# Minibinder variants against an actinomycete polyketide cyclase

The starting design is a 93-residue helical minibinder set against a polyketide cyclase from Actinomycetes.

Target sequence: MPTVEQSVEIALPPKDVWEYIAVAENWPNWENSMVECTQITDGPMGVGSRWHGVSRILGKRLEWTSEFTEYDPPRSSKSTSVESPVSFSQTTTCEEVGDGTRVTYRLDSESGLGGVFGKMADPIVTKAFSRTVRVSLENLADILVHAE

Starting design: GKSPKEYFAQYLIVGLKLYIKENGSLDEFDIDDDEDVEELMMIALAYAEDPDGDPELKAEIDEEKLDDVKAAALENGDDPDFIEEMREVIKKL

Folding the sequences together gives this model.
Amino acid sequence: MPTVEQSVEIALPPKDVWEYIAVAENWPNWENSMVECTQITDGPMGVGSRWHGVSRILGKRLEWTSEFTEYDPPRSSKSTSVESPVSFSQTTTCEEVGDGTRVTYRLDSESGLGGVFGKMADPIVTKAFSRTVRVSLENLADILVHAE
Amino acid sequence: GKSPKEYFAQYLIVGLKLYIKENGSLDEFDIDDDEDVEELMMIALAYAEDPDGDPELKAEIDEEKLDDVKAAALENGDDPDFIEEMREVIKKL
Repeated sequence: MPTVEQSVEIALPPKDVWEYIAVAENWPNWENSMVECTQITDGPMGVGSRWHGVSRILGKRLEWTSEFTEYDPPRSSKSTSVESPVSFSQTTTCEEVGDGTRVTYRLDSESGLGGVFGKMADPIVTKAFSRTVRVSLENLADILVHAE
Repeated sequence: GKSPKEYFAQYLIVGLKLYIKENGSLDEFDIDDDEDVEELMMIALAYAEDPDGDPELKAEIDEEKLDDVKAAALENGDDPDFIEEMREVIKKL
């Protein structure tokens, strides 16, 4: 079972949705926890590319390094923590639904997300981050629908 | 003893003071927005549990009640009456 999983439907085909989310400079525009993210490796986004970033969850800053372990545009990607205060794998999928796309943001954390505060905070942090992800996906949908 | 709401109010105050000490202010939150009040309640509980938090502030809360307060908050945190009561607590910070 995922630690966090949220979805949104966007009235654009998967290719168009993916074109936006595949540009890392766009990530802070919609993903509310993302403060910054920079590619460490040379070359295009894909399997083996590594990313260093800072996220803010309930006011705590998490500095992390991740690596894409799966990359199958415009359908899915998976990144896995290489160095991070909490372990994680993050999966994004874009499924065609009618003329649009269902975007799913999934996070799996074996260590739990409460590690930034202590293990007893896991349910609180998980609930808060799940809400953050839901709002982030709503932001993404709003951006893409209103971009003209 | 104290009711669960009174214990939660203590945790809210201490947790938000811990948050402000680390982050500077609550200025990014709109306390007239119920969703922001709910988020502040979750922030407060998470900060009250932070083992690296300022021990002087953490001494103001009863650690024996933390699990009960967390369970009550998770169960009742979207109750409009509870949100309103906690908004009034936040305003006094």

Binder helix 2 supplies most of the interface. Its Met42, Ile43, Leu45, Ala46 and Glu49 cover a largely nonpolar target patch that includes Leu58, Phe117, Met120 and Ile124, with help from Leu74 on helix 4. Basic target residues border the patch: Arg56 meets binder Tyr19, Asn23 and Glu28; Lys60 meets binder Glu22, Tyr47 and Asp50; and Arg131 meets binder Glu35 and Glu39.

All structures and binding effects here are computed, not measured. Each candidate is made from the parent sequence, meaning the best design so far.

1. Against the parent sequence, p.Glu35Ala is predicted to leave binding about unchanged. This helix 2 position loses its salt bridge to target Arg131 but keeps a backbone hydrogen bond. Binder Glu39 also loses its bridge to that arginine while Glu38 gains one, so neighbouring acids may substitute for each other. The edit is not kept.

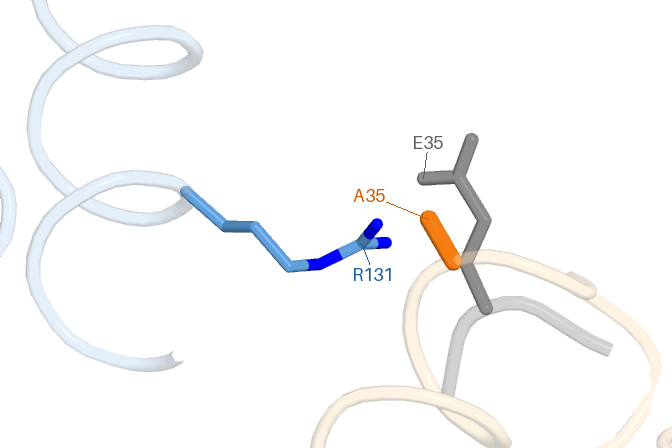
The p.Glu35Ala site with target Arg131, showing the old side chain in gray, the new one in orange and the target in blue. Each close-up shows one of several predicted models, with close polar atoms joined by dashes; the text counts only contacts that most of the models share.

2. Carrying p.Glu28Trp and p.Ala46Met, the binder is impaired in predicted binding. In the parent sequence, loop residue Glu28 pairs with target Arg56, and Ala46 rests on target Phe117. The candidate cannot be placed reliably, so lost charge and added bulk both remain possible causes. Both edits are dropped.

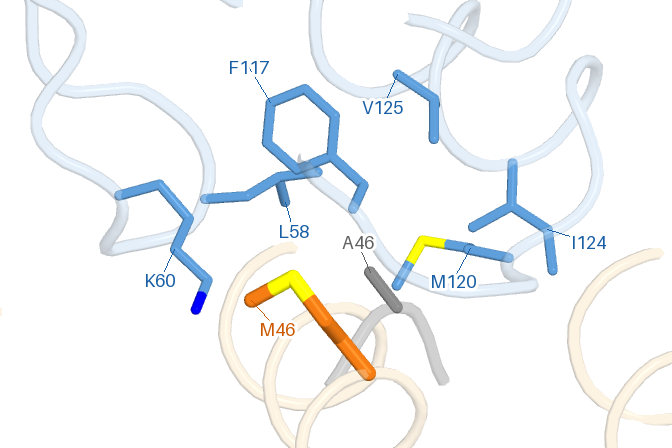
The p.Ala46Met site with target Leu58, Phe117, Met120 and Ile124.

3. Computed affinity after p.Ile43Asn and p.Leu74Val stands below that of the parent sequence, which is retained. Binder Ile43 originally lies against target Leu58, and Leu74 against target Ile124. One edit adds polarity and the other shortens a side chain, so either could weaken nonpolar packing, but the new arrangement is uncertain.

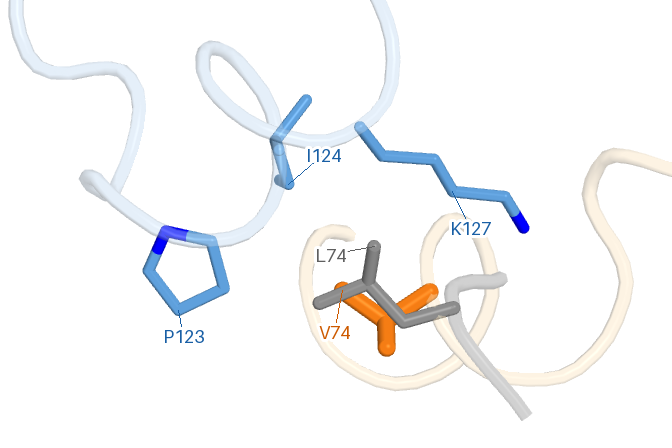
The p.Leu74Val site with target Pro123, Ile124 and Lys127.

4. Of the parent sequence and the candidate with p.Glu35Arg and p.Asp36Glu, the better predicted binder is the parent, which stays. There, Glu35 pairs with target Arg131, which Asp36 only grazes. Repulsion between arginines is plausible, though no dependable complex emerges and neither edit is tested alone.

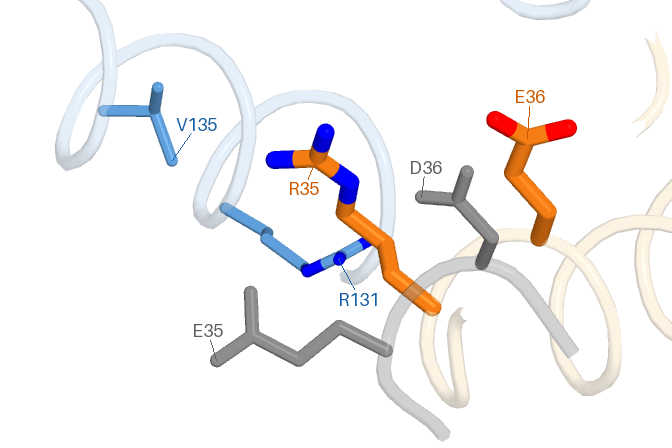
The p.Glu35Arg and p.Asp36Glu edits, overlaid on the parent's pose, with target Arg131 and Val135.

5. Relative to the parent sequence, p.Glu49Asn is expected to leave binding much the same, and it is not adopted. Packing against target Met120 at the end of helix 2 gives way to glancing contact with target loop residues 117–120. Binder Leu45 loses its packing against target Ile124, while Lys70 gains a possibly compensating hydrogen bond to the backbone of target Lys119.

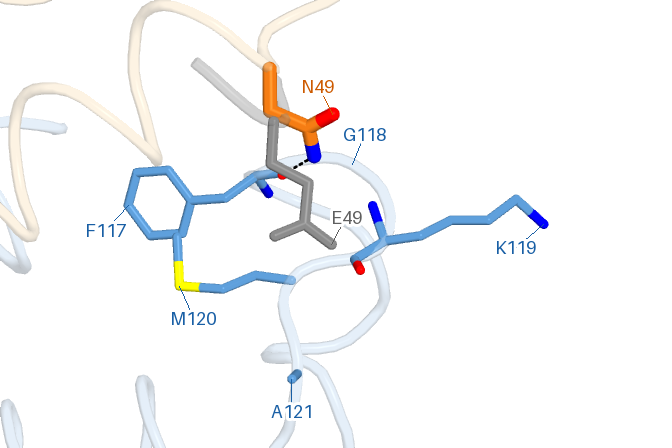
The p.Glu49Asn site with target Phe117 through Ala121.

6. With p.Asn23Gln and p.Leu74Tyr, the binder is weaker in modelled binding. In the parent sequence, Asn23 on helix 1 hydrogen-bonds to target Arg56 and Leu74 touches target Ile124. Both replacements are larger and may fit poorly, but no trustworthy structure shows how. Neither is kept.

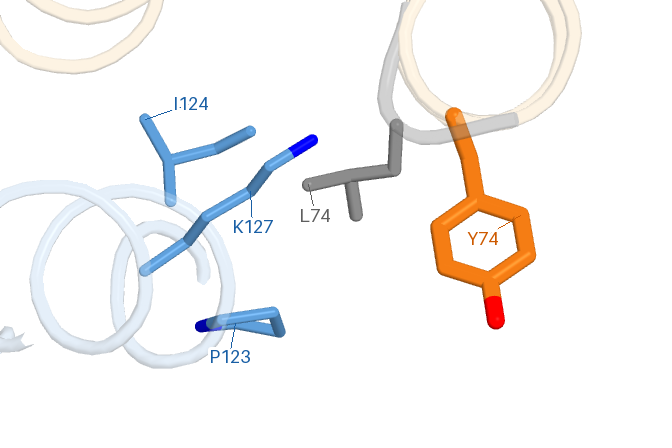
The p.Leu74Tyr edit, overlaid on the parent's pose, with target Pro123, Ile124 and Lys127.

7. Predicted affinity after p.Ala46Asp falls far below that of the parent sequence, and the edit is discarded. The alanine's methyl group sits against target Phe117. The candidate's placement is unresolved, but the likely cost is stripping water from a carboxylate to press it against a nonpolar surface.

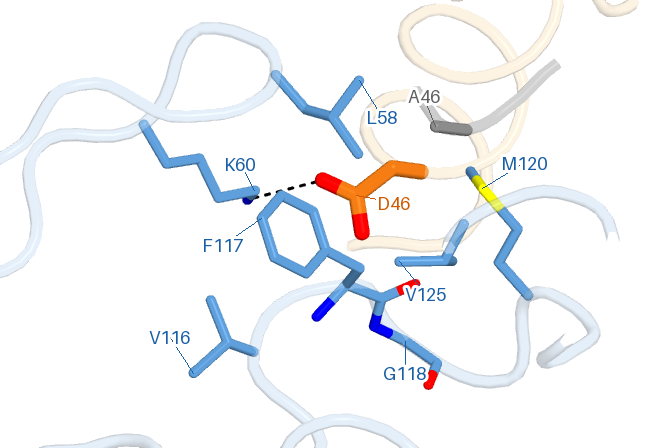
The p.Ala46Asp site with target Leu58, Lys60, Phe117 and Met120.

8. Between the parent sequence and the candidate with p.Tyr19Asp and p.Ala46Phe, the parent is by far the better predicted binder and is retained. The edits remove the tyrosine that hydrogen-bonds to target Arg56 and put a ring where alanine meets target Phe117. No reliable complex results. All three replacements of Ala46 are consistent with a need for a small nonpolar residue, although both bulky ones come with a second edit.

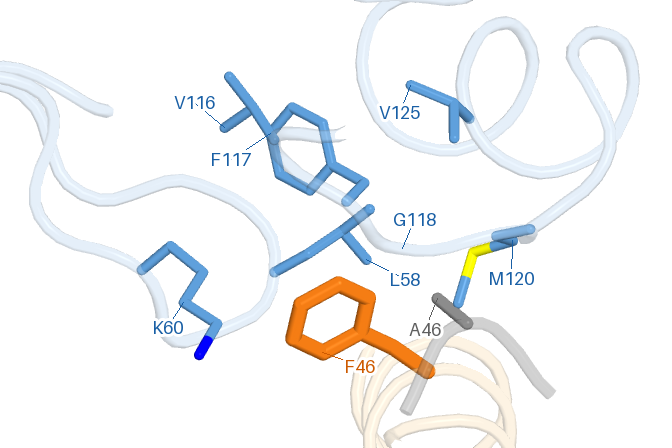
The p.Ala46Phe site with target Leu58, Lys60, Phe117 and Met120.

9. Against the parent sequence, p.Ala73Phe is predicted to make a far better binder. Ala73 on helix 4 has no stable target contact, whereas phenylalanine reaches target Ile124 and Lys127, probably burying more nonpolar surface. Binder Met42 adds contact with target Leu58, and Glu49 with target Lys119, while Leu45 eases off target Ile124. This candidate becomes the parent sequence.

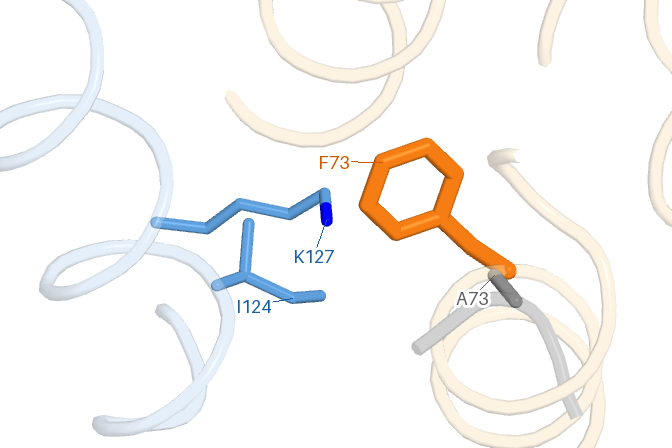
The p.Ala73Phe site with target Ile124 and Lys127.

10. Carrying p.Leu45Tyr, the binder is impaired in computed binding, so leucine stays. On helix 2, Leu45 only brushes target Ile124, while tyrosine packs against both that residue and target Met120. The added contact does not explain the decline.

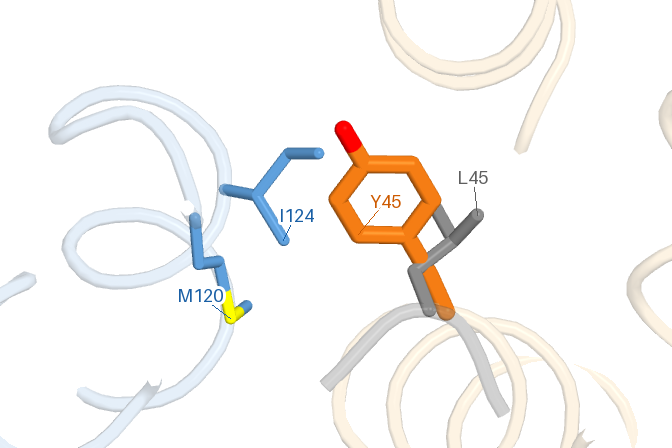
The p.Leu45Tyr site with target Met120 and Ile124.

11. Expected affinity after p.Asn23Leu and p.Glu28Arg stands below that of the parent sequence. The polar network around target Arg56 comes apart: binder Leu23 cannot make asparagine's hydrogen bond, Arg28 replaces a salt bridge with no lasting contact, and Tyr19 loses its hydrogen bond too. These losses probably explain the result, though each edit's share is unknown. Both are dropped.

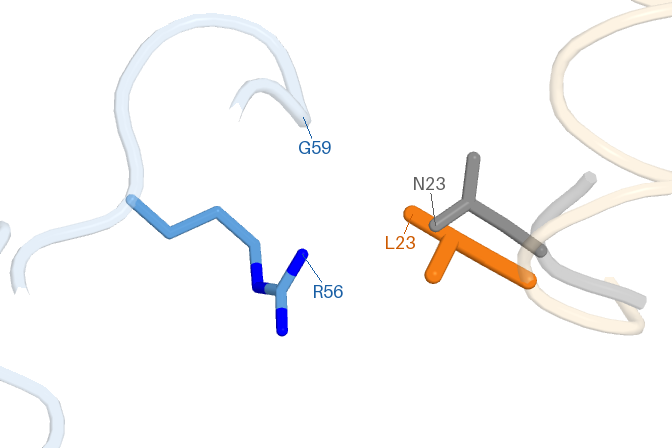
The p.Asn23Leu site with target Arg56 and Gly59.

12. Of the parent sequence and the p.Glu49Arg candidate, neither is clearly the better predicted binder, so the parent stays. Glu49 contacts target Lys119 and Met120 and hydrogen-bonds to the latter's backbone, whereas arginine merely skims Met120. Other contacts shuffle, with binder Leu45 regaining target Ile124 and Met42 losing target Leu58. As in candidate 5, the glutamate seems dispensable.

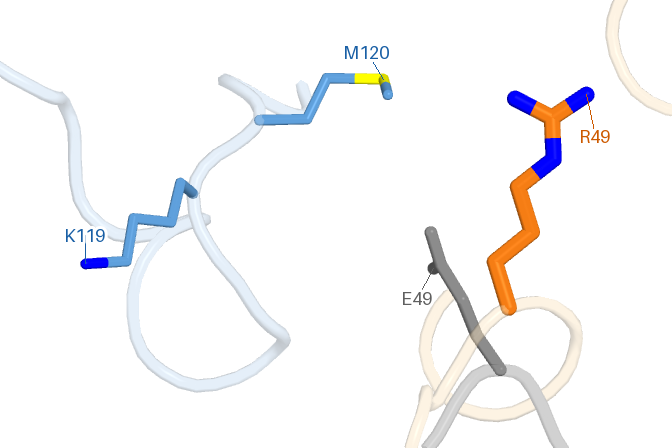
The p.Glu49Arg site with target Lys119 and Met120.

13. Compared with the parent sequence, p.Glu39Pro is predicted to leave a far poorer binder and is discarded. Glu39 both lies against target Arg131 and forms a salt bridge with it, while the candidate has no convincing placement. Candidate 1 loses that bridge without evident cost, so the larger problem may be proline, which lacks a backbone NH, distorting helix 2.

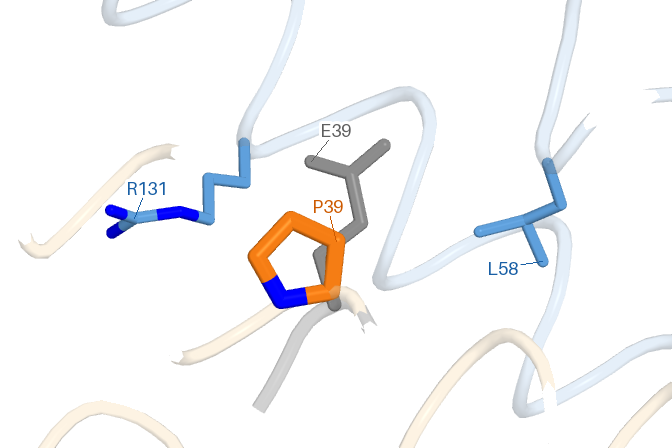
The p.Glu39Pro site with target Leu58 and Arg131.

14. Carrying p.Lys70Asn, the binder is improved in predicted binding and becomes the parent sequence. On helix 4, Lys70 hydrogen-bonds to the backbone of target Lys119 and touches target Met120 and Ile124; asparagine keeps only the Ile124 contact. Binder Leu45, Ala46 and Leu66 gain packing against target Met120, Leu58 and Lys119 respectively, while Glu49 leaves Lys119. Removing a long, positive side chain near a target lysine may let the surrounding surfaces settle together.

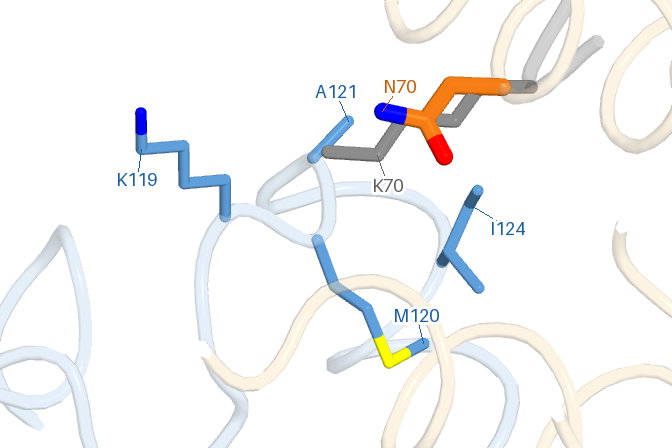
The p.Lys70Asn site with target Lys119, Met120, Ala121 and Ile124.

15. Modelled affinity after p.Met42Tyr lies below that of the parent sequence, so methionine stays. Tyrosine keeps this central position's contacts with target Leu58, Ile124, Lys127 and Ala128, and adds Arg131. However, binder Asn23, Leu45 and Phe73 lose interactions with target Arg56, Met120 and Lys127 respectively. The rigid ring may shift an interface that flexible methionine accommodates.

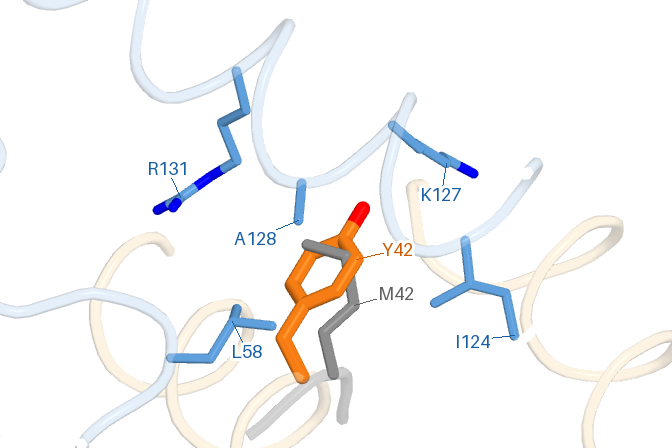
The p.Met42Tyr site with target Leu58, Ile124, Lys127, Ala128 and Arg131.

16. Of the parent sequence and the candidate with p.Glu49Leu and p.Leu66Glu, the better predicted binder is the candidate, and both edits carry forward. Leu49 gives up a hydrogen bond to the target backbone but packs against target Lys119 and Met120. On helix 4, Glu66 keeps leucine's contact with target Lys119 and adds a salt bridge. Binder Asn70 gains contact with target Met120 and Ala121, including a hydrogen bond to the latter's backbone, while Phe73 loses target Lys127. Nonpolar packing and charge pairing may both help, but their effects are not separated.

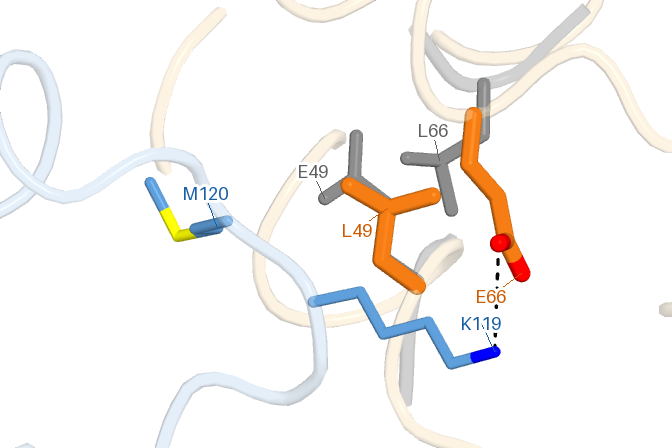
The p.Glu49Leu and p.Leu66Glu sites with target Lys119 and Met120.

17. Against the parent sequence, p.Leu74Val is predicted to leave binding about level, and it is not adopted. Valine preserves leucine's contacts with target Pro123 and Ile124, while binder Leu45 moves from target Met120 to Ile124. This tolerance points to p.Ile43Asn as the liability in candidate 3, although the parent sequence differs.

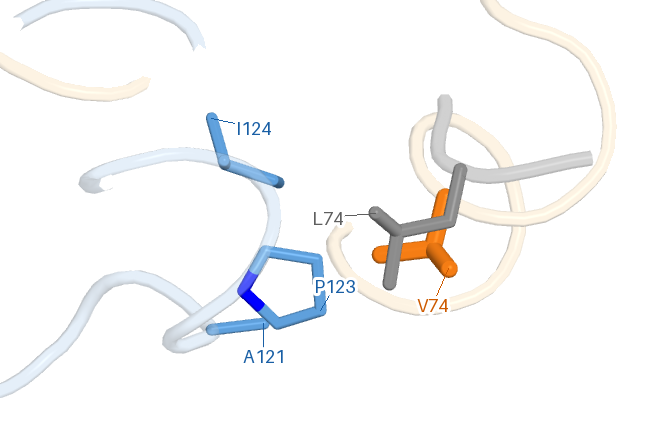
The p.Leu74Val site with target Ala121, Pro123 and Ile124.

The best design overall is candidate 16, which carries p.Glu49Leu, p.Leu66Glu, p.Lys70Asn and p.Ala73Phe. It is predicted to bind far better than the starting design, with a confidently modelled interface.

Final sequence: GKSPKEYFAQYLIVGLKLYIKENGSLDEFDIDDDEDVEELMMIALAYALDPDGDPELKAEIDEEKEDDVNAAFLENGDDPDFIEEMREVIKKL

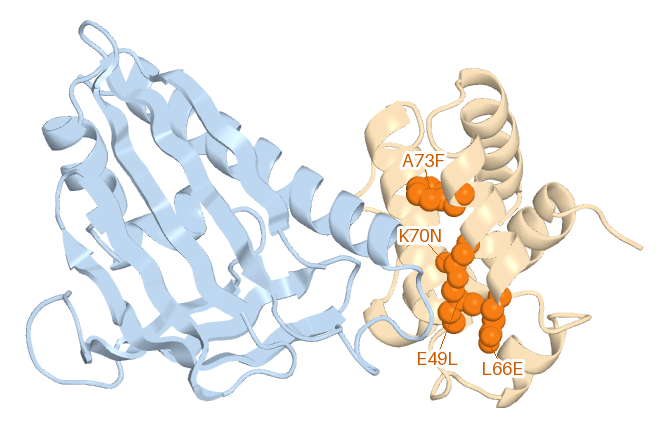
The final complex, with the target in pale blue, the binder in pale orange and side chains that differ from the start as orange spheres.

The predictions favor a nonpolar binder face over target Leu58, Met120 and Ile124: flexible Met42, hydrophobic Ile43 and Leu45, small Ala46, and leucine or valine at 74. Aromatic Phe73 extends that face and gives the clearest gain. Beside target loop residues 119–121, they favor short, neutral Asn70 and the combination of Leu49 with Glu66, although position 49 is otherwise tolerant.

Around this face, they favor acidic and hydrogen-bonding partners for the target's basic residues: binder Tyr19, Asn23 and Glu28 for Arg56, Asp50 for Lys60, Glu38 and Asp78 for Lys127, and the acids early in helix 2 for Arg131. They disfavor aspartate at binder position 46, proline at 39, and tyrosine at 42 or 45, even though tyrosine adds contacts. Paired edits argue, less firmly, against bulk at 46, polarity at 43 and arginine at 28 or 35.